# Designing a minibinder against pyruvate synthase subunit PorC

The target was bacterial pyruvate synthase subunit PorC.

Target sequence: MKMEIIMAGFGGQGIMLMGEILAHSAMLEGREVSWIPSYGPEMRGGTANCMVVISDKRIPSPIISSPDVLVAMNKPSMEKFTPMVKSGGIVILNKALIDERPARDNIKVIEVDATGIADELGNMRVANMVALGVLIGETGIVKPETVIKSIDYFLPAHRKNMMEINEKALKRGIAEVQK

Starting binder sequence: MRLEDLVAEELGEEVEVEVVDNPDRPGKELVEVRVPIERAGKDRRKASKLLARHGYRPVQLYTASEGYAVLVFAE

Here is the predicted structure of the unmutated complex.
């Protein structure tokens, strides 16, 4: 098994953290994993992205030319990366910031109001965990319990009160693909 | 005090820290930190905070030998 995932959005949407938590979760489940970020000029109000490869075998390259899954948190990211997605691949879109579907017929598009759900929970900064919830709920690439453990490892001691809202956001994202 | 010693002091036991030449950027360096997978989230956050003050940012995280992850930081 191998899954290649690109995650992209605006700087400040926690794109890097979302990818790091996914990568760490896969490591905890005993998979081979690679994560790399892009720190291009887009980081200061443009787009940010990272690439996560999860595999049962050694990963020869961290670079993804044709992802199995794209998580796009804003319109520029959807436009940039959707053409790269494999036929039969999955595109997860933050509907709050993306009001149109990509011009591709051979992909599965999942729209989620990740920003709106995070706002309902009381902190828009957890929209990344809603999107991650959609990803793991749709693909089953890692178990929700493992992701929850990984989130805890990434939170510093003085921010442990954020654990509950991140867990809720993840579960809300999973619930979106069960409907 | 060498940068690898500062990082090792910050992270504590069971980590290995190495500063190596960056093959893609002559004259620049990489900091490679090998940590137990269980600690990779926490240790990455701590290492990132320290290394940011020295002009480094995370550029890779990958699985290494059984039970370990490698964190890579670049100037």
């Amino acid at each position: 098994m191998k899954m290649e995932i690109i995650m992209a959005g605006f700087g400040g949407q926690g794109i890097m953290l979302m990818g790091e938590i996914l990568a760490h979760s896969a490591m905890l489940e005993g998979r081979e994993v690679s994560w790399i970020p892009s720190y291009g000029p887009e980081m200061r109000g443009g787009t940010a992205n990272c690439m996560v490869v999860i595999s049962d075998k050694r990963i020869p390259s961290p670079i993804i030319s044709s992802p199995d899954v794209l998580v796009a948190m804003n319109k520029p990211s959807m436009e940039k990366f959707t053409p790269m997605v494999k036929s039969g691949g999955i595109v997860i879109l933050n509907k709050a910031l993306i009001d149109e579907r990509p011009a591709r017929d051979n992909i599965k598009v999942i729209e989620v109001d990740a920003t709106g759900i995070a706002d309902e929970l009381g902190n828009m900064r957890v929209a990344n965990m809603v999107a991650l919830g959609v990803l793991i709920g749709e693909t089953g690439i890692v178990k929700p319990e493992t992701v929850i453990k990984s989130i805890d490892y990434f939170l510093p001691a003085h921010r442990k009160n954020m654990m509950e809202i991140n867990e809720k956001a993840l579960k809300r994202g999973i619930a979106e693909v069960q409907k | 005090m060498r940068l690898e010693d500062l990082v090792a002091e910050e992270l504590g036991e069971e980590v290995e820290v190495e500063v190596v030449d960056n093959p893609d950027r002559p004259g620049k360096e990489l900091v490679e930190v090998r940590v137990p997978i269980e600690r990779a989230g926490k240790d990455r956050r701590k290492a990132s905070k320290l290394l940011a003050r020295h002009g480094y940012r995370p550029v890779q995280l990958y699985t290494a030998s059984e039970g370990y992850a490698v964190l890579v930081f670049a100037e």

All structures and binding outcomes here were predicted by computation, and none was measured.

## 1. E32K and A40L

The binder's E32, in strand 2, had no steady contact with the target, and its A40, in helix 2, only grazed target H24. Replacing both was expected to help, and this became the best design so far. L40 packed against H24 while K32 stayed clear of the interface. The leucine's larger nonpolar surface was the likelier cause, though it was not tested alone.

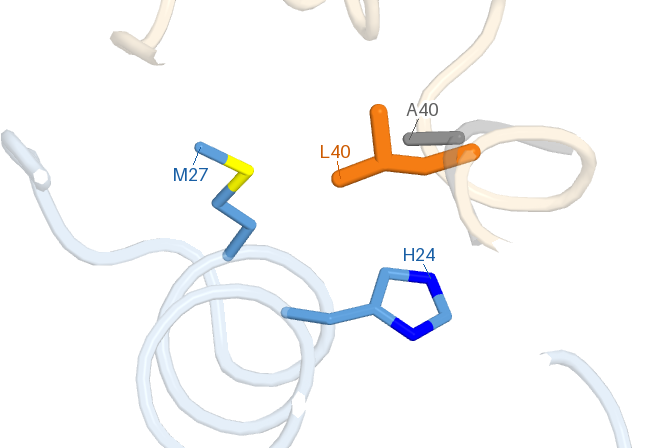
A40L beside target H24 and M27, with the old side chain gray, the new one orange and target residues blue. Dashes in these pictures mark polar contacts in a single prediction; only those that persist from model to model count as bonds in the text.

## 2. L3I, P58Q and Y68K

The binder's P58, in strand 3, rested on target W35 and made a backbone hydrogen bond to target Y39. L3 and Y68 had no lasting contacts. The three substitutions were expected to help and were carried forward.

Q58 kept W35 and traded the Y39 bond for one to target E20. Binder R44 gained target F154, although K42 and T63 each lost a hydrogen bond. Glutamine's amide suits a carboxylate partner, but its share of the gain was uncertain.

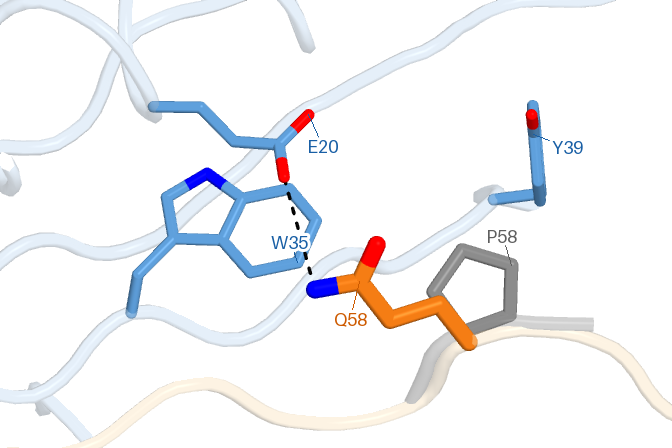
P58Q with target E20, W35 and Y39.

## 3. I37F and L40T

From a binder loop, I37 lay against target M27 and L28 and hydrogen-bonded through its backbone to target H24, which L40 also touched. This pair was expected to hurt badly, and no reliable bound arrangement emerged. Phenylalanine may have crowded the patch, or the small, polar threonine may have covered it poorly.

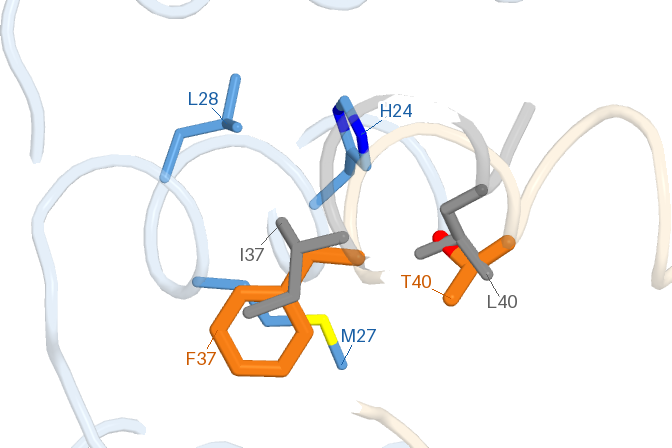
I37F and L40T near target H24, M27 and L28.

## 4. K42A and L61V

K42, in the binder's helix 2, only brushed target Y153. L61, in strand 3, paired its backbone with target W35 and packed on both W35 and M27. The design was expected to hurt binding and was dropped. V61 held W35 but lost M27, while A42 remained marginal. Valine's shorter reach was a plausible cause, despite added contacts from binder L40 and T63.

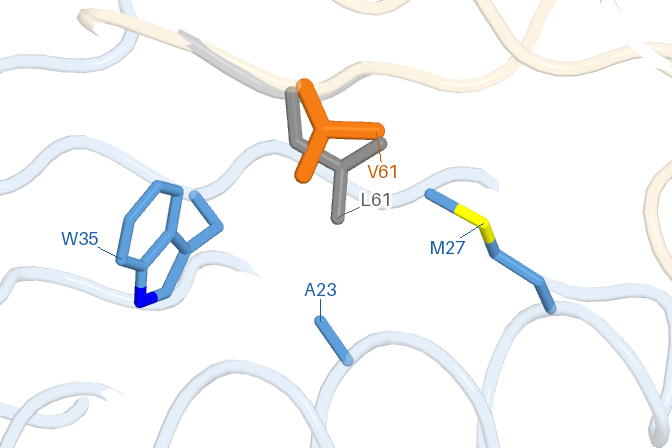
L61V with target A23, M27 and W35.

## 5. I37V and T63E

Binder I37 covered target M27 and L28. T63, in strand 3, packed on target E32 and bonded to the target's V33 backbone through both its main chain and its hydroxyl. Together the substitutions were expected to hurt severely.

V37 retained the isoleucine's contacts. E63 kept the main-chain pairing and touched M27, but lost the hydroxyl bond and put a negative charge beside target E32. That loss and the repulsion probably did most of the damage.

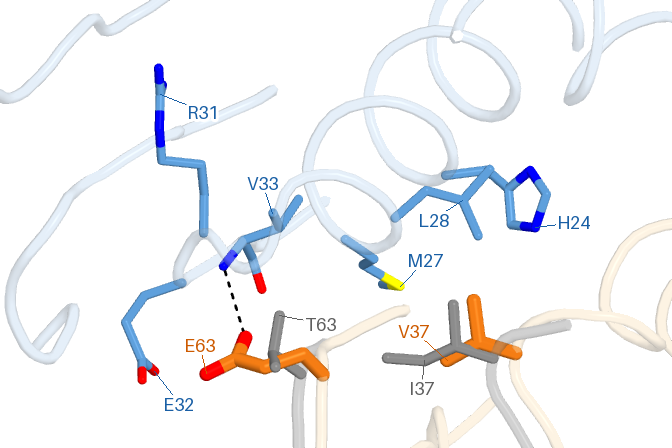
T63E and I37V with target H24, M27, L28, R31, E32 and V33.

## 6. Q58H and V59F

The binder's Q58 engaged target E20 and W35, while neighbouring V59 skimmed target I36 and P37. Changing them was expected to hurt a great deal. H58 made no steady contact, and F59 hardly reached P37. Binder R44 and R57 also lost their packing on target F154 and Y39, respectively, suggesting that the two rings unsettled this end of the strand.

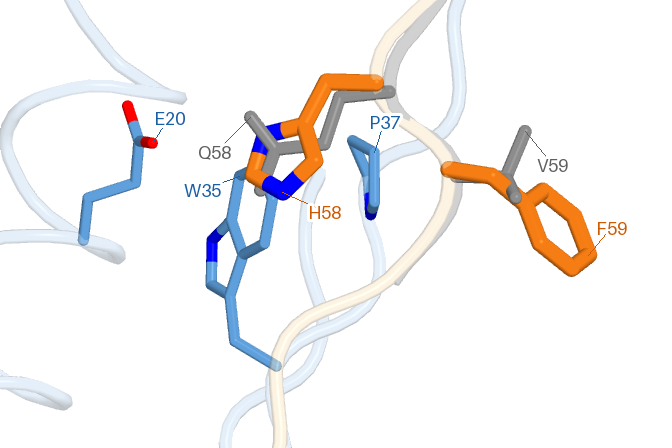
Q58H and V59F near target E20, W35 and P37.

## 7. E29K, Q58P and E66D

Of these binder residues, only Q58 had steady partners, target E20 and W35. E29 lay in strand 2 and E66 in a loop. This design was expected to hurt. Proline recovered the backbone bond to target Y39 but held neither E20 nor W35, and binder R44 lost target F154. Since K29 and D66 stayed off the interface, position 58 seemed the likeliest cause.

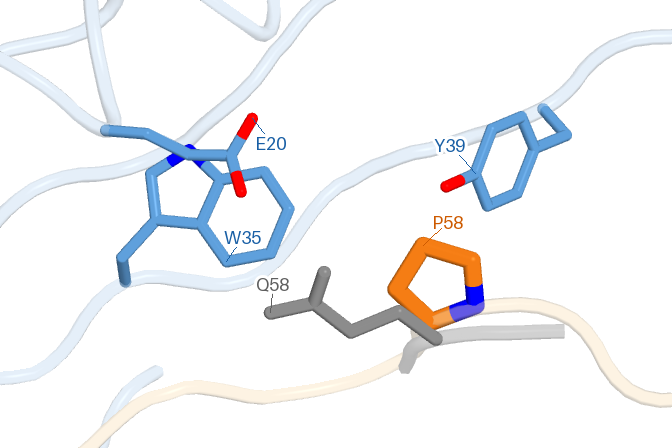
Q58P with target E20, W35 and Y39.

## 8. L61Y and T63A

Both binder positions paired with the target's strand, L61 at W35 and T63 at V33, and L61 also touched target M27. The substitutions were expected to hurt considerably.

Y61 nevertheless added packing on target E20 and A23 and a hydrogen bond to the E20 backbone. A63 kept its main-chain pairing but had no hydroxyl to offer V33. That missing bond, or strain from fitting the tyrosine, may have outweighed the extra contacts.

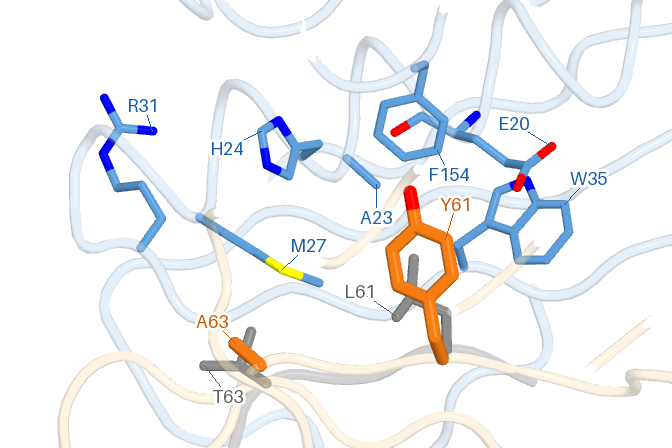
L61Y and T63A among target residues including E20, A23, M27 and W35.

## 9. E38L, L40I and R45M

In the binder, loop residue E38 grazed target Y153, L40 packed on target H24, and R45 lay on target P156 while bonding to the target's F154 backbone. The trio was expected to hurt. L38 packed on Y153, I40 added F154, and M45 kept P156 but lost the hydrogen bond. The added nonpolar contact apparently did not compensate for the arginine's polar anchor.

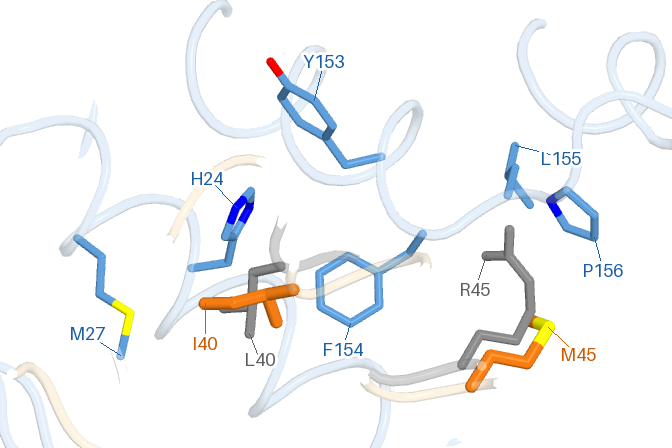
L40I and R45M with target residues including H24, Y153, F154 and P156.

## 10. L40M, Q58L and A69I

Binder L40 touched target H24, Q58 engaged target E20 and W35, and A69, in strand 4, sat against target M27. These substitutions, too, were expected to hurt. M40 reached target F154 as binder R44 lost it, and I69 gained no new partner. L58 kept W35 but could not hydrogen-bond to E20, perhaps leaving position 58 costly without a polar link to the target.

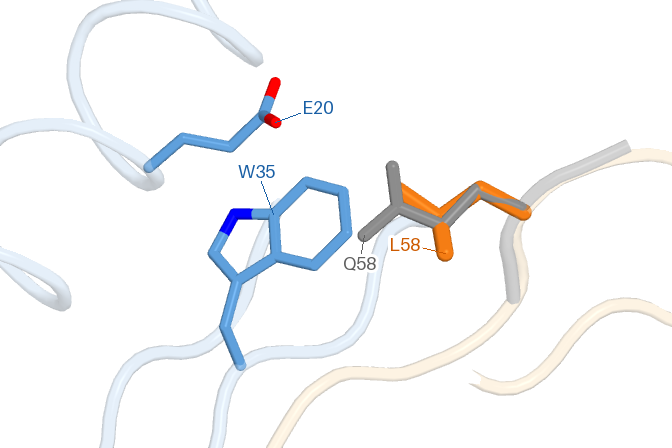
Q58L beside target E20 and W35.

## 11. R44V, Q58V and T63I

R44, in the binder's helix 2, formed a salt bridge with target E20 and packed on target F154. Q58 also bonded to E20, and T63 to the target's V33 backbone. The design was expected to hurt heavily and yielded no trustworthy model of the complex. Stripping three polar side chains at once may have removed too much of what positioned the binder.

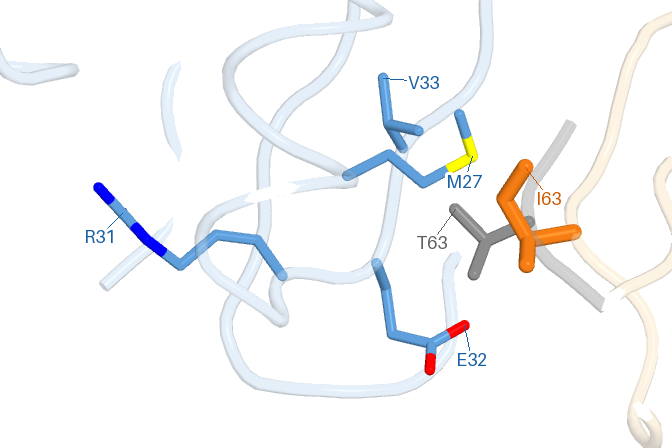
T63I near target M27, R31, E32 and V33.

## 12. R44Y, V59A and L61V

Binder R44 held target E20 and F154, V59 lightly touched target I36 and P37, and L61 spanned target M27 and W35. This combination was expected to hurt markedly. Y44 packed on E20 and W35 without the salt bridge, A59 stayed peripheral, and V61 again fell short of M27. Losing the ion pair while trimming two strand side chains could explain the result.

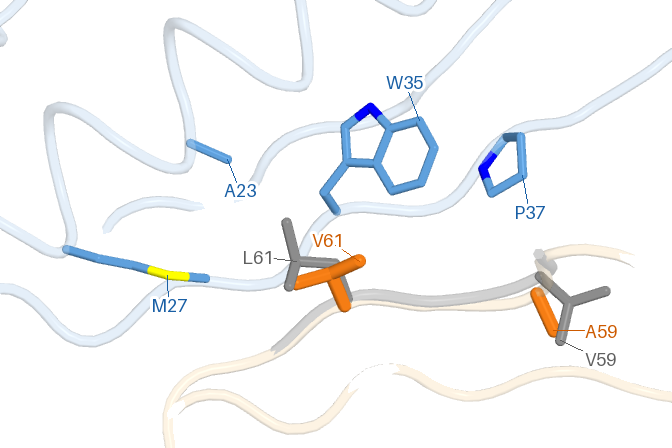
L61V and V59A with target A23, M27, W35 and P37.

## 13. R44F and T63S

Here the binder's R44 still paired with target E20, and T63 bonded to target V33. The two substitutions were expected to hurt. S63 preserved both V33 bonds and added one to target E32. F44 packed only on E20, giving up the salt bridge and target F154. The ring may have gained too little in return, though threonine's methyl group could also have mattered.

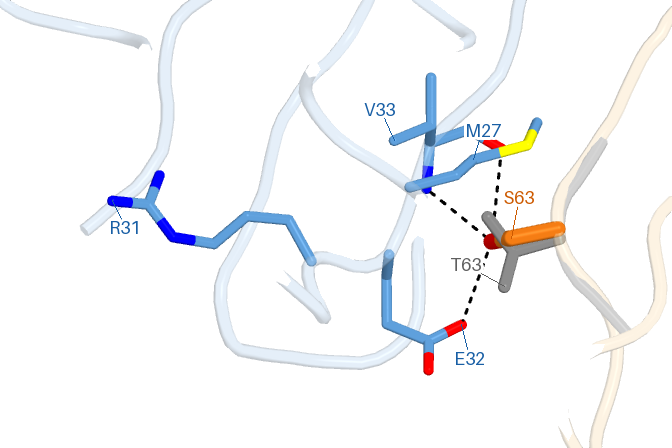
T63S with target M27, R31, E32 and V33.

## 14. R44F, Q58P and Y62R

Binder R44 and Q58 both made polar contacts with target E20, while Y62, in strand 3, skirted target M27, V33 and S34. This set was expected to help, and it became the best design so far.

F44 now packed on target W35 as well as E20, and P58 both touched W35 and bonded to target Y39. R62 remained peripheral. Elsewhere, binder L40 reached M27, and K42 and T63 regained hydrogen bonds to target Y153 and E32, respectively. R44F and Q58P had each appeared in a losing design, so they may have worked cooperatively around W35, although a contribution from Y62R could not be excluded.

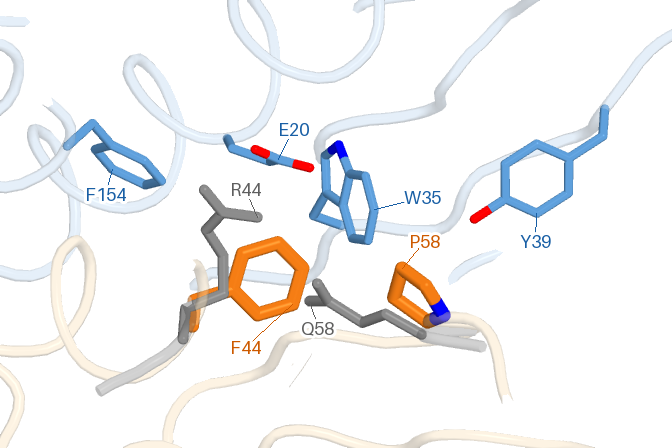
Q58P and R44F with target E20, W35, Y39 and F154.

## 15. I3L, L40A and G41A

The binder's L40 covered target H24 and M27, adjacent G41 barely met target H24, Y153 and F154, and I3 had no steady partner. The design was expected to hurt. A41 packed on all three of the glycine's neighbours, but A40 only grazed H24, and binder K42 lost its bond to Y153. Removing the leucine probably mattered most, consistent with the first design.

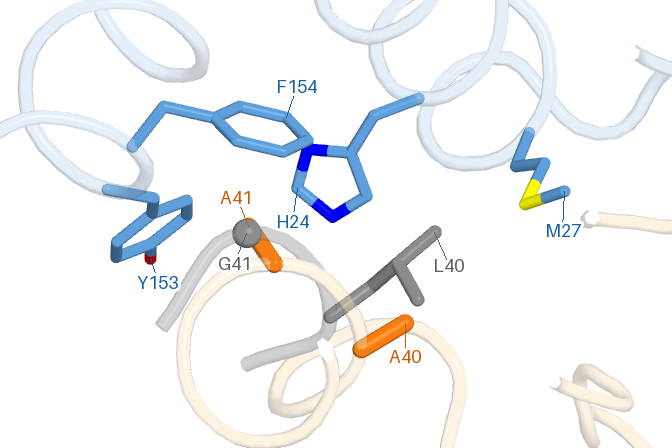
G41A and L40A with target H24, M27, Y153 and F154.

## 16. E38Y, G41V and Q60H

Binder E38 and G41 made only glancing contacts around target H24 and Y153, while Q60 packed on target I36. These substitutions were expected to make little difference and were not kept.

V41 packed on target H24, Y153 and F154, H60 added target P62 and a hydrogen bond to target S34, and Y38 stayed marginal. However, binder I37 lost H24 and L28, and K42 lost its Y153 bond, so gains and losses seemed to cancel.

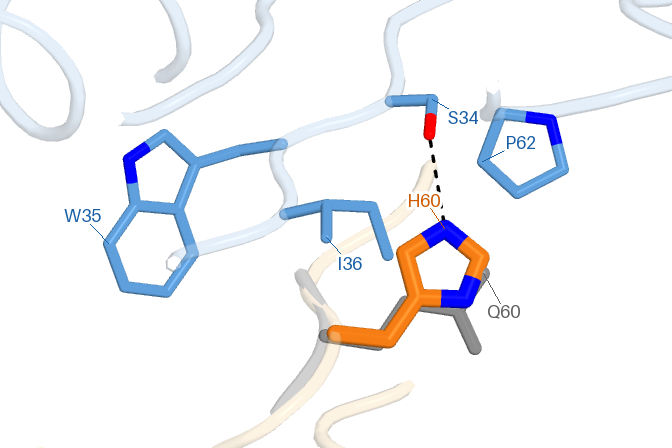
Q60H with target S34, W35, I36 and P62.

## 17. E29K and E66D

Neither E29 nor E66 of the binder had a steady target contact. Substituting them was expected to leave binding about the same, and they were not adopted. The new residues also stayed off the interface, which supported blaming Q58P in design 7, where position 44 was still arginine.

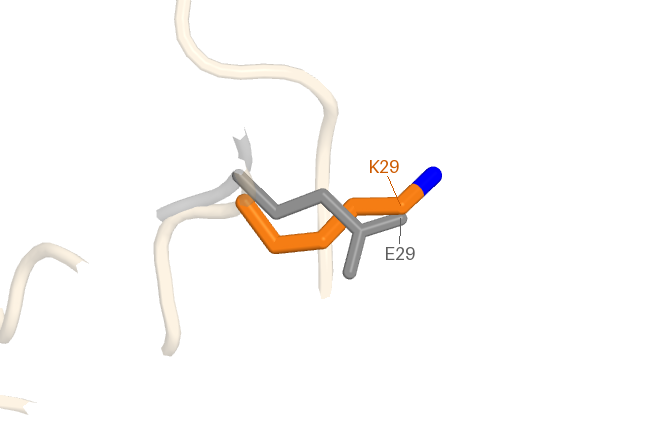
E29K, with no target residue close enough to draw.

## What the predictions favored

Design 14 was the best overall, with a confidently modelled interface and predicted binding far better than the start. It carried L3I, E32K, A40L, R44F, Y62R and Y68K, with position 58 back at proline.

Final binder sequence: MRIEDLVAEELGEEVEVEVVDNPDRPGKELVKVRVPIERLGKDFRKASKLLARHGYRPVQLRTASEGKAVLVFAE

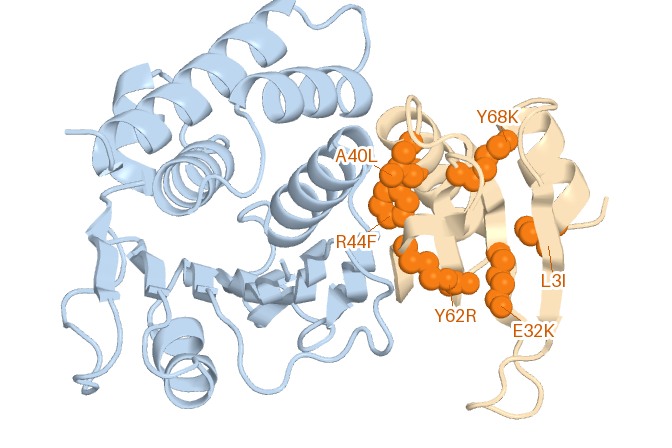
The final complex, with the target pale blue, the binder pale orange and side chains that differ from the start as orange spheres.

The predictions favored a binder strand paired with target V33 and W35, with leucine at binder position 61 and threonine at 63, whose hydroxyl could bond to target V33 and E32. Beside it, the target's H24, M27 and L28 patch suited aliphatic cover from binder I37, L40 and A69. Binder K42 and R45 bonded to the target backbone at Y153 and F154, while R57 and Q60 packed on target Y39 and I36.

Binder positions 44 and 58 were best chosen together. Arginine with glutamine served target E20, but phenylalanine with proline around target W35, accompanied by R62, was predicted to do better.

The predictions argued against a negative charge beside target E32, losing the hydroxyl at binder position 63, and shrinking binder L40 or L61, though these changes always came with others. Extra nonpolar contact was not expected to help when it came at the cost of established hydrogen bonds, except where the surrounding interface gained new ones.